Substitutions in an antibody Fv designed against a HicB-like antitoxin

The target was a protein containing the HicB-like antitoxin domain of a toxin-antitoxin system.

Target sequence: MKNLTFPIAIEPGSADHAFGVIVPDIPGCYAAGDTLEEAYANAKEAIEAHLDVLLDEGLPIPARRTLQEHRRNPDYADFTWGLVATRNIPALKKAVRINISLPEALVQEIDAYAQARGMSRSAFLALAAEHEMAEA

Starting Fv, with the heavy chain (HC) and light chain (LC) each numbered sequentially: VH: EVQLVQSGAEVKKPGSSVKVSCKASGGTFSDDIISWVRQAPGQGLEWMGVITIYLGRTDYAQKFQGRVTITADESTSTAYMELSSLRSEDTAVYYCARGYPNSASLDLDYWGQGTLVTVSS VL: NFMLTQPHSVSESPGKTVTISCTRSSGKIRYSYVQWYQQRPGSAPTTVIYRNKERPSGVPDRFSGSIDSSSNSASLTISGLKTEDEADYYCQSVDDNFRYIVFGGGTKLTVL

Here is the predicted structure of the unmutated complex.
């Protein structure tokens, strides 16, 4: 597990809009704030929430380009750039299909537990495996 | 220039499902954010959900959660919306619409022509 | 969730100015952007304003958008009204987490 760093582009605030944040490596991840400090804090929260959804769905962590690569984009010419470090995020691997055998009663318990939390069997197994390995 | 071309009109019975396609041309499909919006006769626009194709992430309006499934096939540049357990009130024109890449506005800049789905017994 | 409230209909004479309001019920309207769409009968909507006040190429400059943070509302203003402006107009914004798109109820503009 490790912290991930994402470049953010911050649009200056105006009379009709707060400071706006775009996370170029995470399409659909945005934030805003009445101050620059609020915009940064809200960006961190938005990135972490977005990554939590990806983790819960077993999707890969987005590829990240460098800040220097992003600064070349003319769409963001008037934006201020920053870097946001996330909390520790378990590394997500690209999902692969595997075949496994488990005791039938255990599978039933796993499914009941996962269903109660709105997660798939595969998501539960991945989370449980990462948790066990982190306890070392 | 981006174009979105949808599948043709459909007539469905209550309790069945419908799957509407939305083929994109122009631009880079993997960068797209595709929303589905419906409009019942004489009514306003109703957002159903979205797919962020690069991430494979979907978000659904609460009203449709559990009945709608939005998918995409990058090899054919086509998004799909499937609505199950159809009722007469699901009779509407269904639009796909594309969001601007790298935009915080989530504006819908390109719209498909619409697909009429009629649900009748 | 929140609502965007628009008047059901507005009317005005050719050459005059009309303003269509869009009021957000909760959350700050200034935290996101507001779009405005025009829809003529039998056609898909088209954008007339995006990012609160920007006009796409081809949209006349008599269309303008504004935000009033104190009333938590957006406005579409159409000056020099023409008969071709007769259409339904929808505002659109996003929720506080930028995940869900919300449309206003729509406003029928009649040019008499």

All structures and effects on binding came from computation, and none was measured.

Round 1 combined HC R57S and HC S103V. In the starting design, R57 in CDR-H2 hydrogen bonded to target H50 and lay against the helical target residues H50 and V53, while S103 in CDR-H3 made a backbone hydrogen bond with target Y30. Predicted affinity was essentially unchanged, and the starting design remained the running best. S57 only grazed target E57 and L59, and V103 kept the backbone bond. The arginine's contacts may have contributed little, although the two substitutions could also have offset each other.

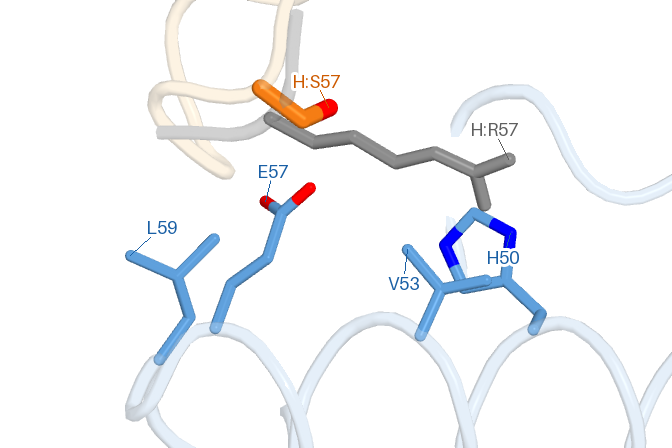
HC R57S near target H50, V53, E57 and L59, with the old side chain in gray, the new one in orange and target residues in blue. Here and below, any dashes link polar atoms that lie close in one sampled model; the text counts only contacts that most of the models share.

Round 2 paired HC I33P in CDR-H1 with LC S32R in CDR-L1. I33 had made marginal contact with target G28 and Y30, as had S32 with target H17. The calculation disfavored the pair, and it was set aside. The variant could not be placed reliably on the target, so its contacts offered no explanation. Proline may have distorted its loop, or arginine may have been too bulky for its site.

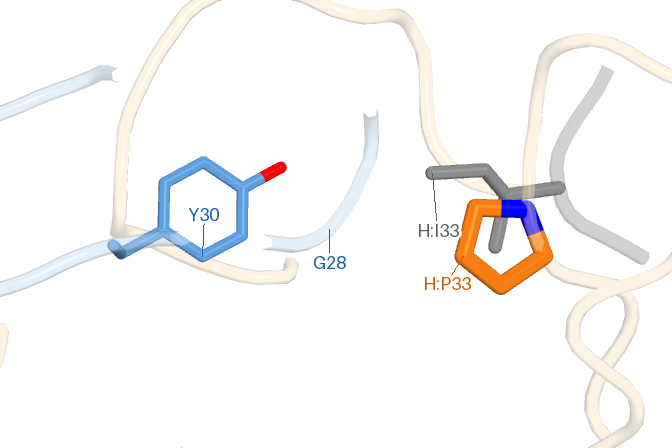
HC I33P with target G28 and Y30.

Round 3 tested LC N52S in CDR-L2, where the asparagine hydrogen bonded to the backbone of target D16. Binding was predicted to stay about the same, and N52 was retained. The serine had no stable target contact, and the contacts of LC I67 with target D16 and HC L55 with target H50 were lost. However, LC K53 gained a salt bridge to target D16, which may have compensated.

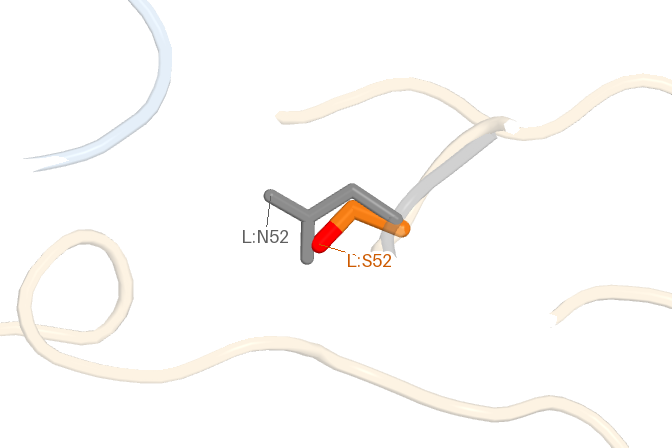
LC N52S, with the earlier binder superimposed on the new pose and no target residue near enough to be drawn.

Round 4 introduced HC A104M in CDR-H3, replacing an alanine that rested against target Y30. Predicted affinity rose, and this variant became the running best. The methionine kept the contact with target Y30 and extended to target H17 and G20. Elsewhere, LC K53 formed a salt bridge with target D16 and HC L55 lost contact with target H50. Because glycine has no side chain, the target strand at G20 probably left room that a long nonpolar residue could fill and alanine could not.

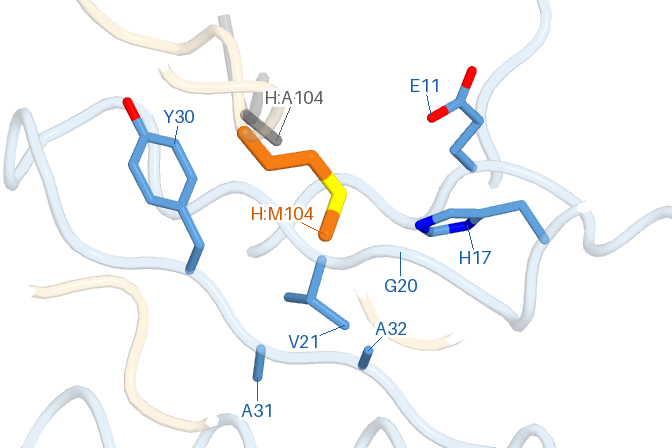
HC A104M among target residues including E11, H17, G20 and Y30.

In round 5, HC M104D replaced the methionine that lay across target H17, G20 and Y30. The substitution was predicted to impair binding severely, so M104 stayed. No dependable model of the complex emerged. A plausible reason was that the short, charged aspartate gave up nonpolar contact and was costly to strip of water, particularly near target E11.

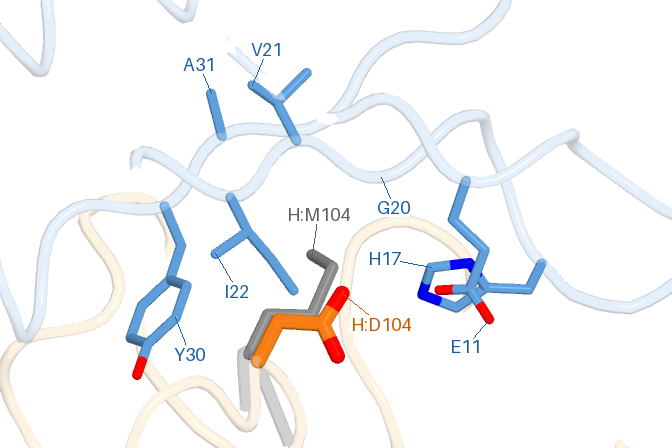
HC M104D with target E11, H17, G20, I22 and Y30.

Round 6 examined LC K28H in CDR-L1, where the lysine formed a salt bridge with target D34. Predicted affinity fell, and the lysine was kept. H28 made no lasting contact with the target. Nearby, LC Y31 lost its side-chain hydrogen bond to target D34 and its contact with target A18, and HC M104 lost target H17. New hydrogen bonds from LC Y31 and S69 to the target backbone and a contact between LC F98 and target A32 did not make up the difference. Histidine, shorter and mostly uncharged, was probably a poor partner for the aspartate.

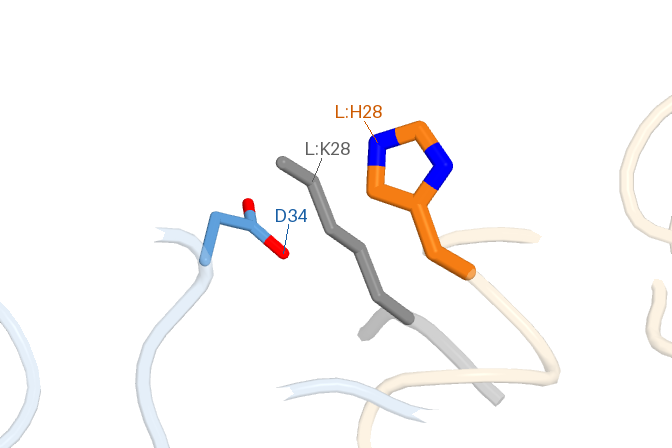
LC K28H beside target D34.

Round 7 tested HC M104E, again replacing the methionine in contact with target H17, G20 and Y30. This was predicted to diminish binding and was not carried forward. The glutamate lay against target I22 and Y30 but brought its negative charge close to target E11. LC Y31 also lost contact with target G33, and LC S32 lost a backbone hydrogen bond with target H17. Charge repulsion was the likely cause. Glutamate's extra methylene may have preserved some packing, which would fit a smaller penalty than that of aspartate.

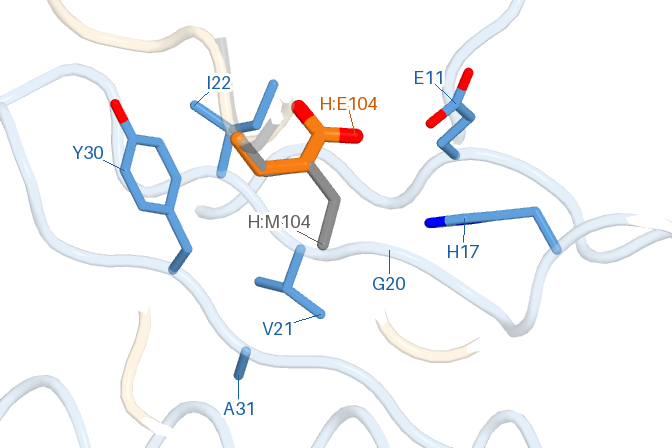
HC M104E with target E11, H17, G20, I22 and Y30.

Round 8 combined HC Y54I in CDR-H2 with LC Y31R in CDR-L1. Y54 had rested on target P27, while Y31 had covered target A18, A32, G33 and D34 and hydrogen bonded to D34 and E38. The calculation favored the pair, and both substitutions joined HC M104 in the running best. I54 still touched target P27, and R31 exchanged the tyrosine's contacts for salt bridges with target D34 and E38. LC F98 gained contact with target A32, whereas LC S32 lost its backbone bond with target H17. A positive charge facing two carboxylates was a likely source of the gain, but neither substitution was tested alone.

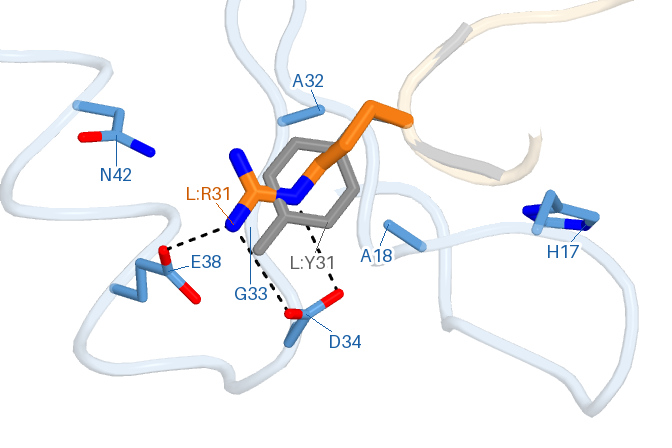
LC Y31R among target residues including A18, A32, D34 and E38.

Round 9 made the substitutions HC N102K and LC R31S. N102 in CDR-H3 had touched target I22 and made a backbone hydrogen bond with target Y30, and R31 had paired with target D34 and E38. Together they were predicted to impair binding, leaving the running best unchanged. K102 only brushed target I22, Y30, N73 and Y76, although HC P101 took up a backbone bond with Y30. S31 made faint contact with target A18 and A32. Loss of the salt bridges, looser packing at HC position 102, or both could have been responsible.

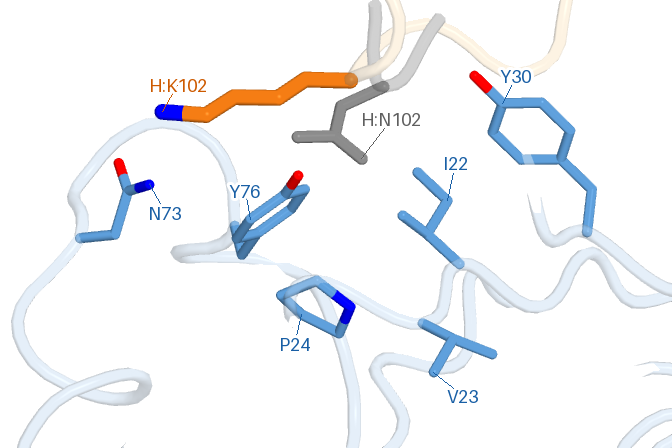
HC N102K near target I22, Y30, N73 and Y76.

In round 10, HC M104D was combined with LC R31A. In the running best, M104 lay on target G20 and Y30, and R31 bridged target D34 and E38. Predicted affinity fell sharply, and neither substitution was kept. D104 touched target I22 and Y30 but sat near the like charge of target E11, supporting the interpretation of round 5. A31 scarcely reached target H17, A18 and A32. LC R30 lost its packing against target A18, and LC Y33 gained packing against target E11. The variant probably suffered from both added repulsion and lost attraction, though aspartate alone had already carried a large penalty.

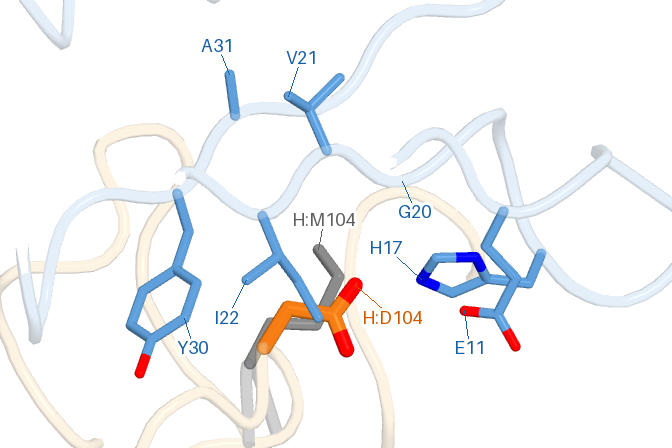
HC M104D as modelled in round 10, with target E11, G20, I22 and Y30.

Round 11 paired HC N102M with LC Y33G. N102 had contacted target I22 and Y30, while Y33 in CDR-L1 had hydrogen bonded to target E11 and leaned on target H17. The pair was disfavored by the calculation and dropped. M102 lay against target Y76, HC P101 again made the backbone bond with target Y30, and LC G33 had no persistent contact. Removing the tyrosine's ring and hydroxyl was a plausible cost, but it could not be separated from the loss of the asparagine.

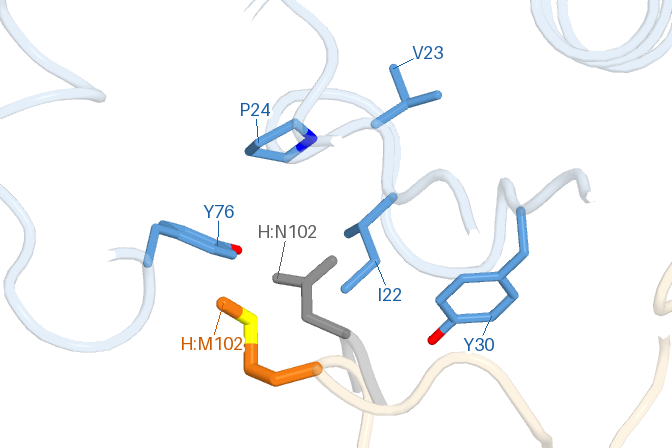
HC N102M near target I22, P24, Y30 and Y76.

Round 12 tested LC R31T with LC R51N. R31 had formed salt bridges with target D34 and E38, and R51 in CDR-L2 with target E11. The combination was predicted to diminish binding, so both arginines remained. T31 only skimmed target H17, A18 and A32, and N51 found no stable partner. As in round 10, LC Y33 gained packing against target E11 and LC R30 lost it against target A18. Short neutral side chains apparently could not replace the charge pairing, although each position's share was unresolved.

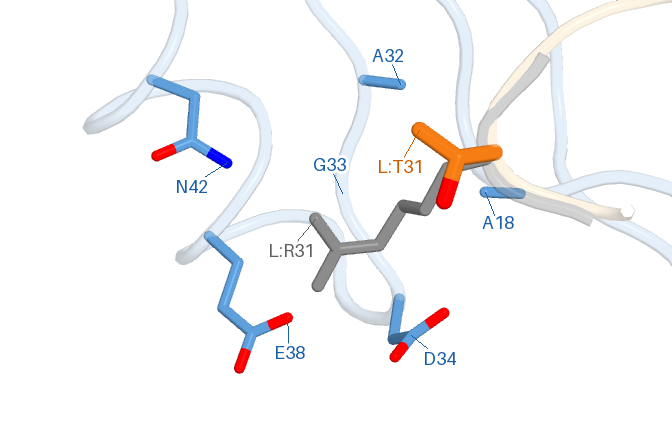
LC R31T with target A18, A32, D34 and E38.

Round 13 introduced HC L55Y and HC G99I. L55 in CDR-H2 had touched target P27 and P62, whereas G99 in CDR-H3 had no regular contact with the target. The calculation showed no clear preference, and the running best stood. Y55 kept both proline contacts, added target L54 and P60, and hydrogen bonded to the backbone of target P27. I99 did not engage the target. The added contacts did not account for the neutral result; they may have been worth little, or the isoleucine may have cancelled their benefit.

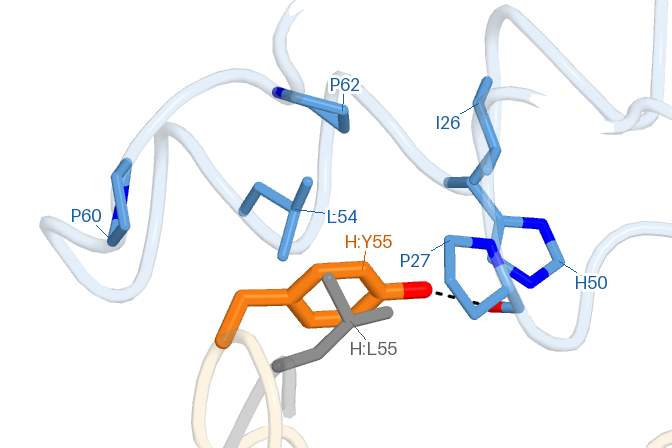
HC L55Y among target residues including P27, L54, P60 and P62.

Round 14 examined LC R30E in CDR-L1. The arginine had formed a salt bridge with target D34, hydrogen bonded to the backbone of target S14, lain along target H17 and A18, and shared a main-chain hydrogen bond with A18. The calculation strongly disfavored the substitution, and R30 was retained. Only the main-chain bond survived in E30. The reversal probably cost so much because it removed all the side-chain contacts while placing a negative charge by an acidic part of the target.

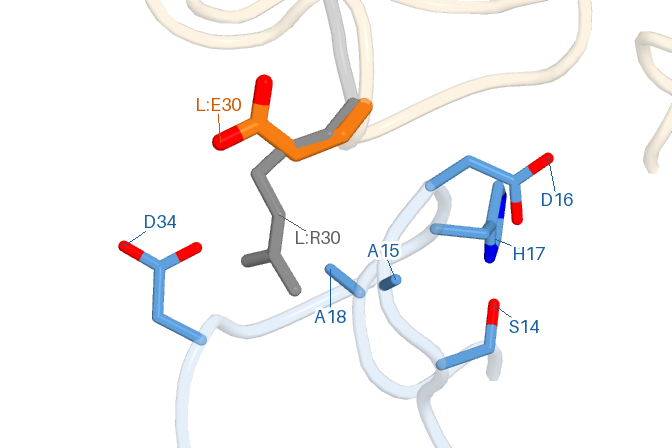
LC R30E with the target loop from S14 to A18 and target D34.

Round 15 combined HC M104W and HC L106M in CDR-H3. M104 had covered target G20 and Y30, and L106 had also touched Y30. The pair was predicted to boost binding and became the running best. W104 spread over target F19, G20, I22 and Y30 and hydrogen bonded to target E11, while M106 stayed against Y30. HC N102 gained hydrogen bonds to target D75 and Y76, the backbone bond with target Y30 passed from HC S103 to P101, and LC R30 lost its packing against target A18. The indole seemed well suited here, offering a broad nonpolar face to the strands and an NH to the glutamate, but its effect was not isolated from that of M106.

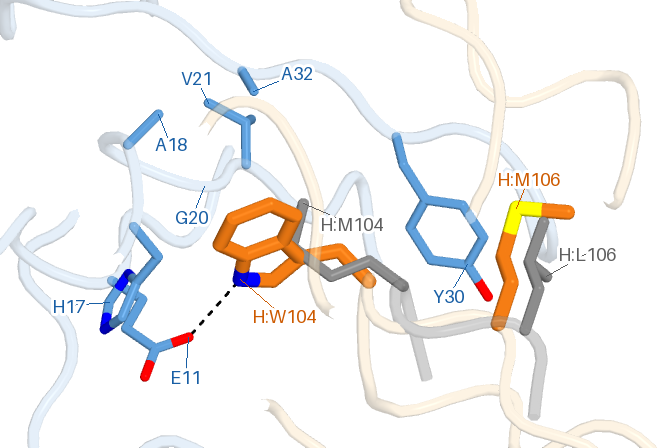
HC M104W and HC L106M with target residues including E11, G20 and Y30.

The round 15 design was the best overall, with predicted affinity far above that of the starting Fv. It carried HC Y54I, A104W and L106M, together with LC Y31R.

Final sequence: VH: EVQLVQSGAEVKKPGSSVKVSCKASGGTFSDDIISWVRQAPGQGLEWMGVITIILGRTDYAQKFQGRVTITADESTSTAYMELSSLRSEDTAVYYCARGYPNSWSMDLDYWGQGTLVTVSS VL: NFMLTQPHSVSESPGKTVTISCTRSSGKIRRSYVQWYQQRPGSAPTTVIYRNKERPSGVPDRFSGSIDSSSNSASLTISGLKTEDEADYYCQSVDDNFRYIVFGGGTKLTVL

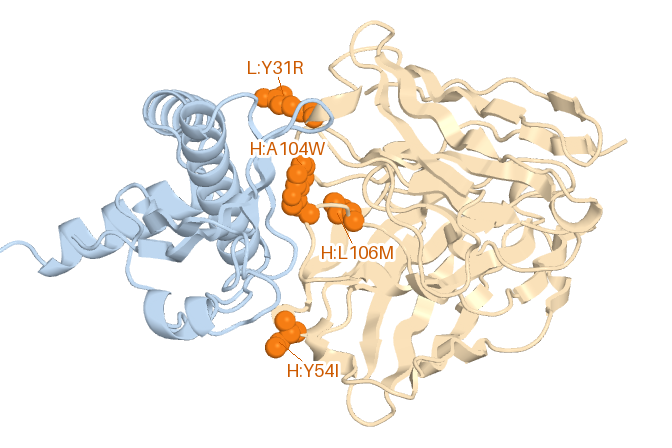
The whole final complex, with the target in pale blue, the binder in pale orange and side chains that differ from the start as orange spheres.

Overall, the predictions favored a large, uncharged, mostly nonpolar side chain at HC position 104, covering the target strands around G20 and Y30. Methionine outranked alanine, and tryptophan, accompanied by HC M106, ranked higher still. They also favored positive LC side chains facing the target's acidic residues. In the confidently modelled final interface, LC K28 and R30 paired with target D34, LC R31 with target E38, LC R51 with target E11 and LC K53 with target D16. Single substitutions supported K28 and especially R30, whereas the evidence for LC R31, Y33 and R51 and for HC N102 came only from pairs. Nonpolar HC I54 and L55 lay against target P27, and variants at HC 55, HC 57 and LC 52 changed predicted binding little. The calculations argued most strongly against acidic residues at HC 104 and LC 30, and also against replacing LC K28, R31 or R51 with shorter neutral residues or combining HC I33P with LC S32R.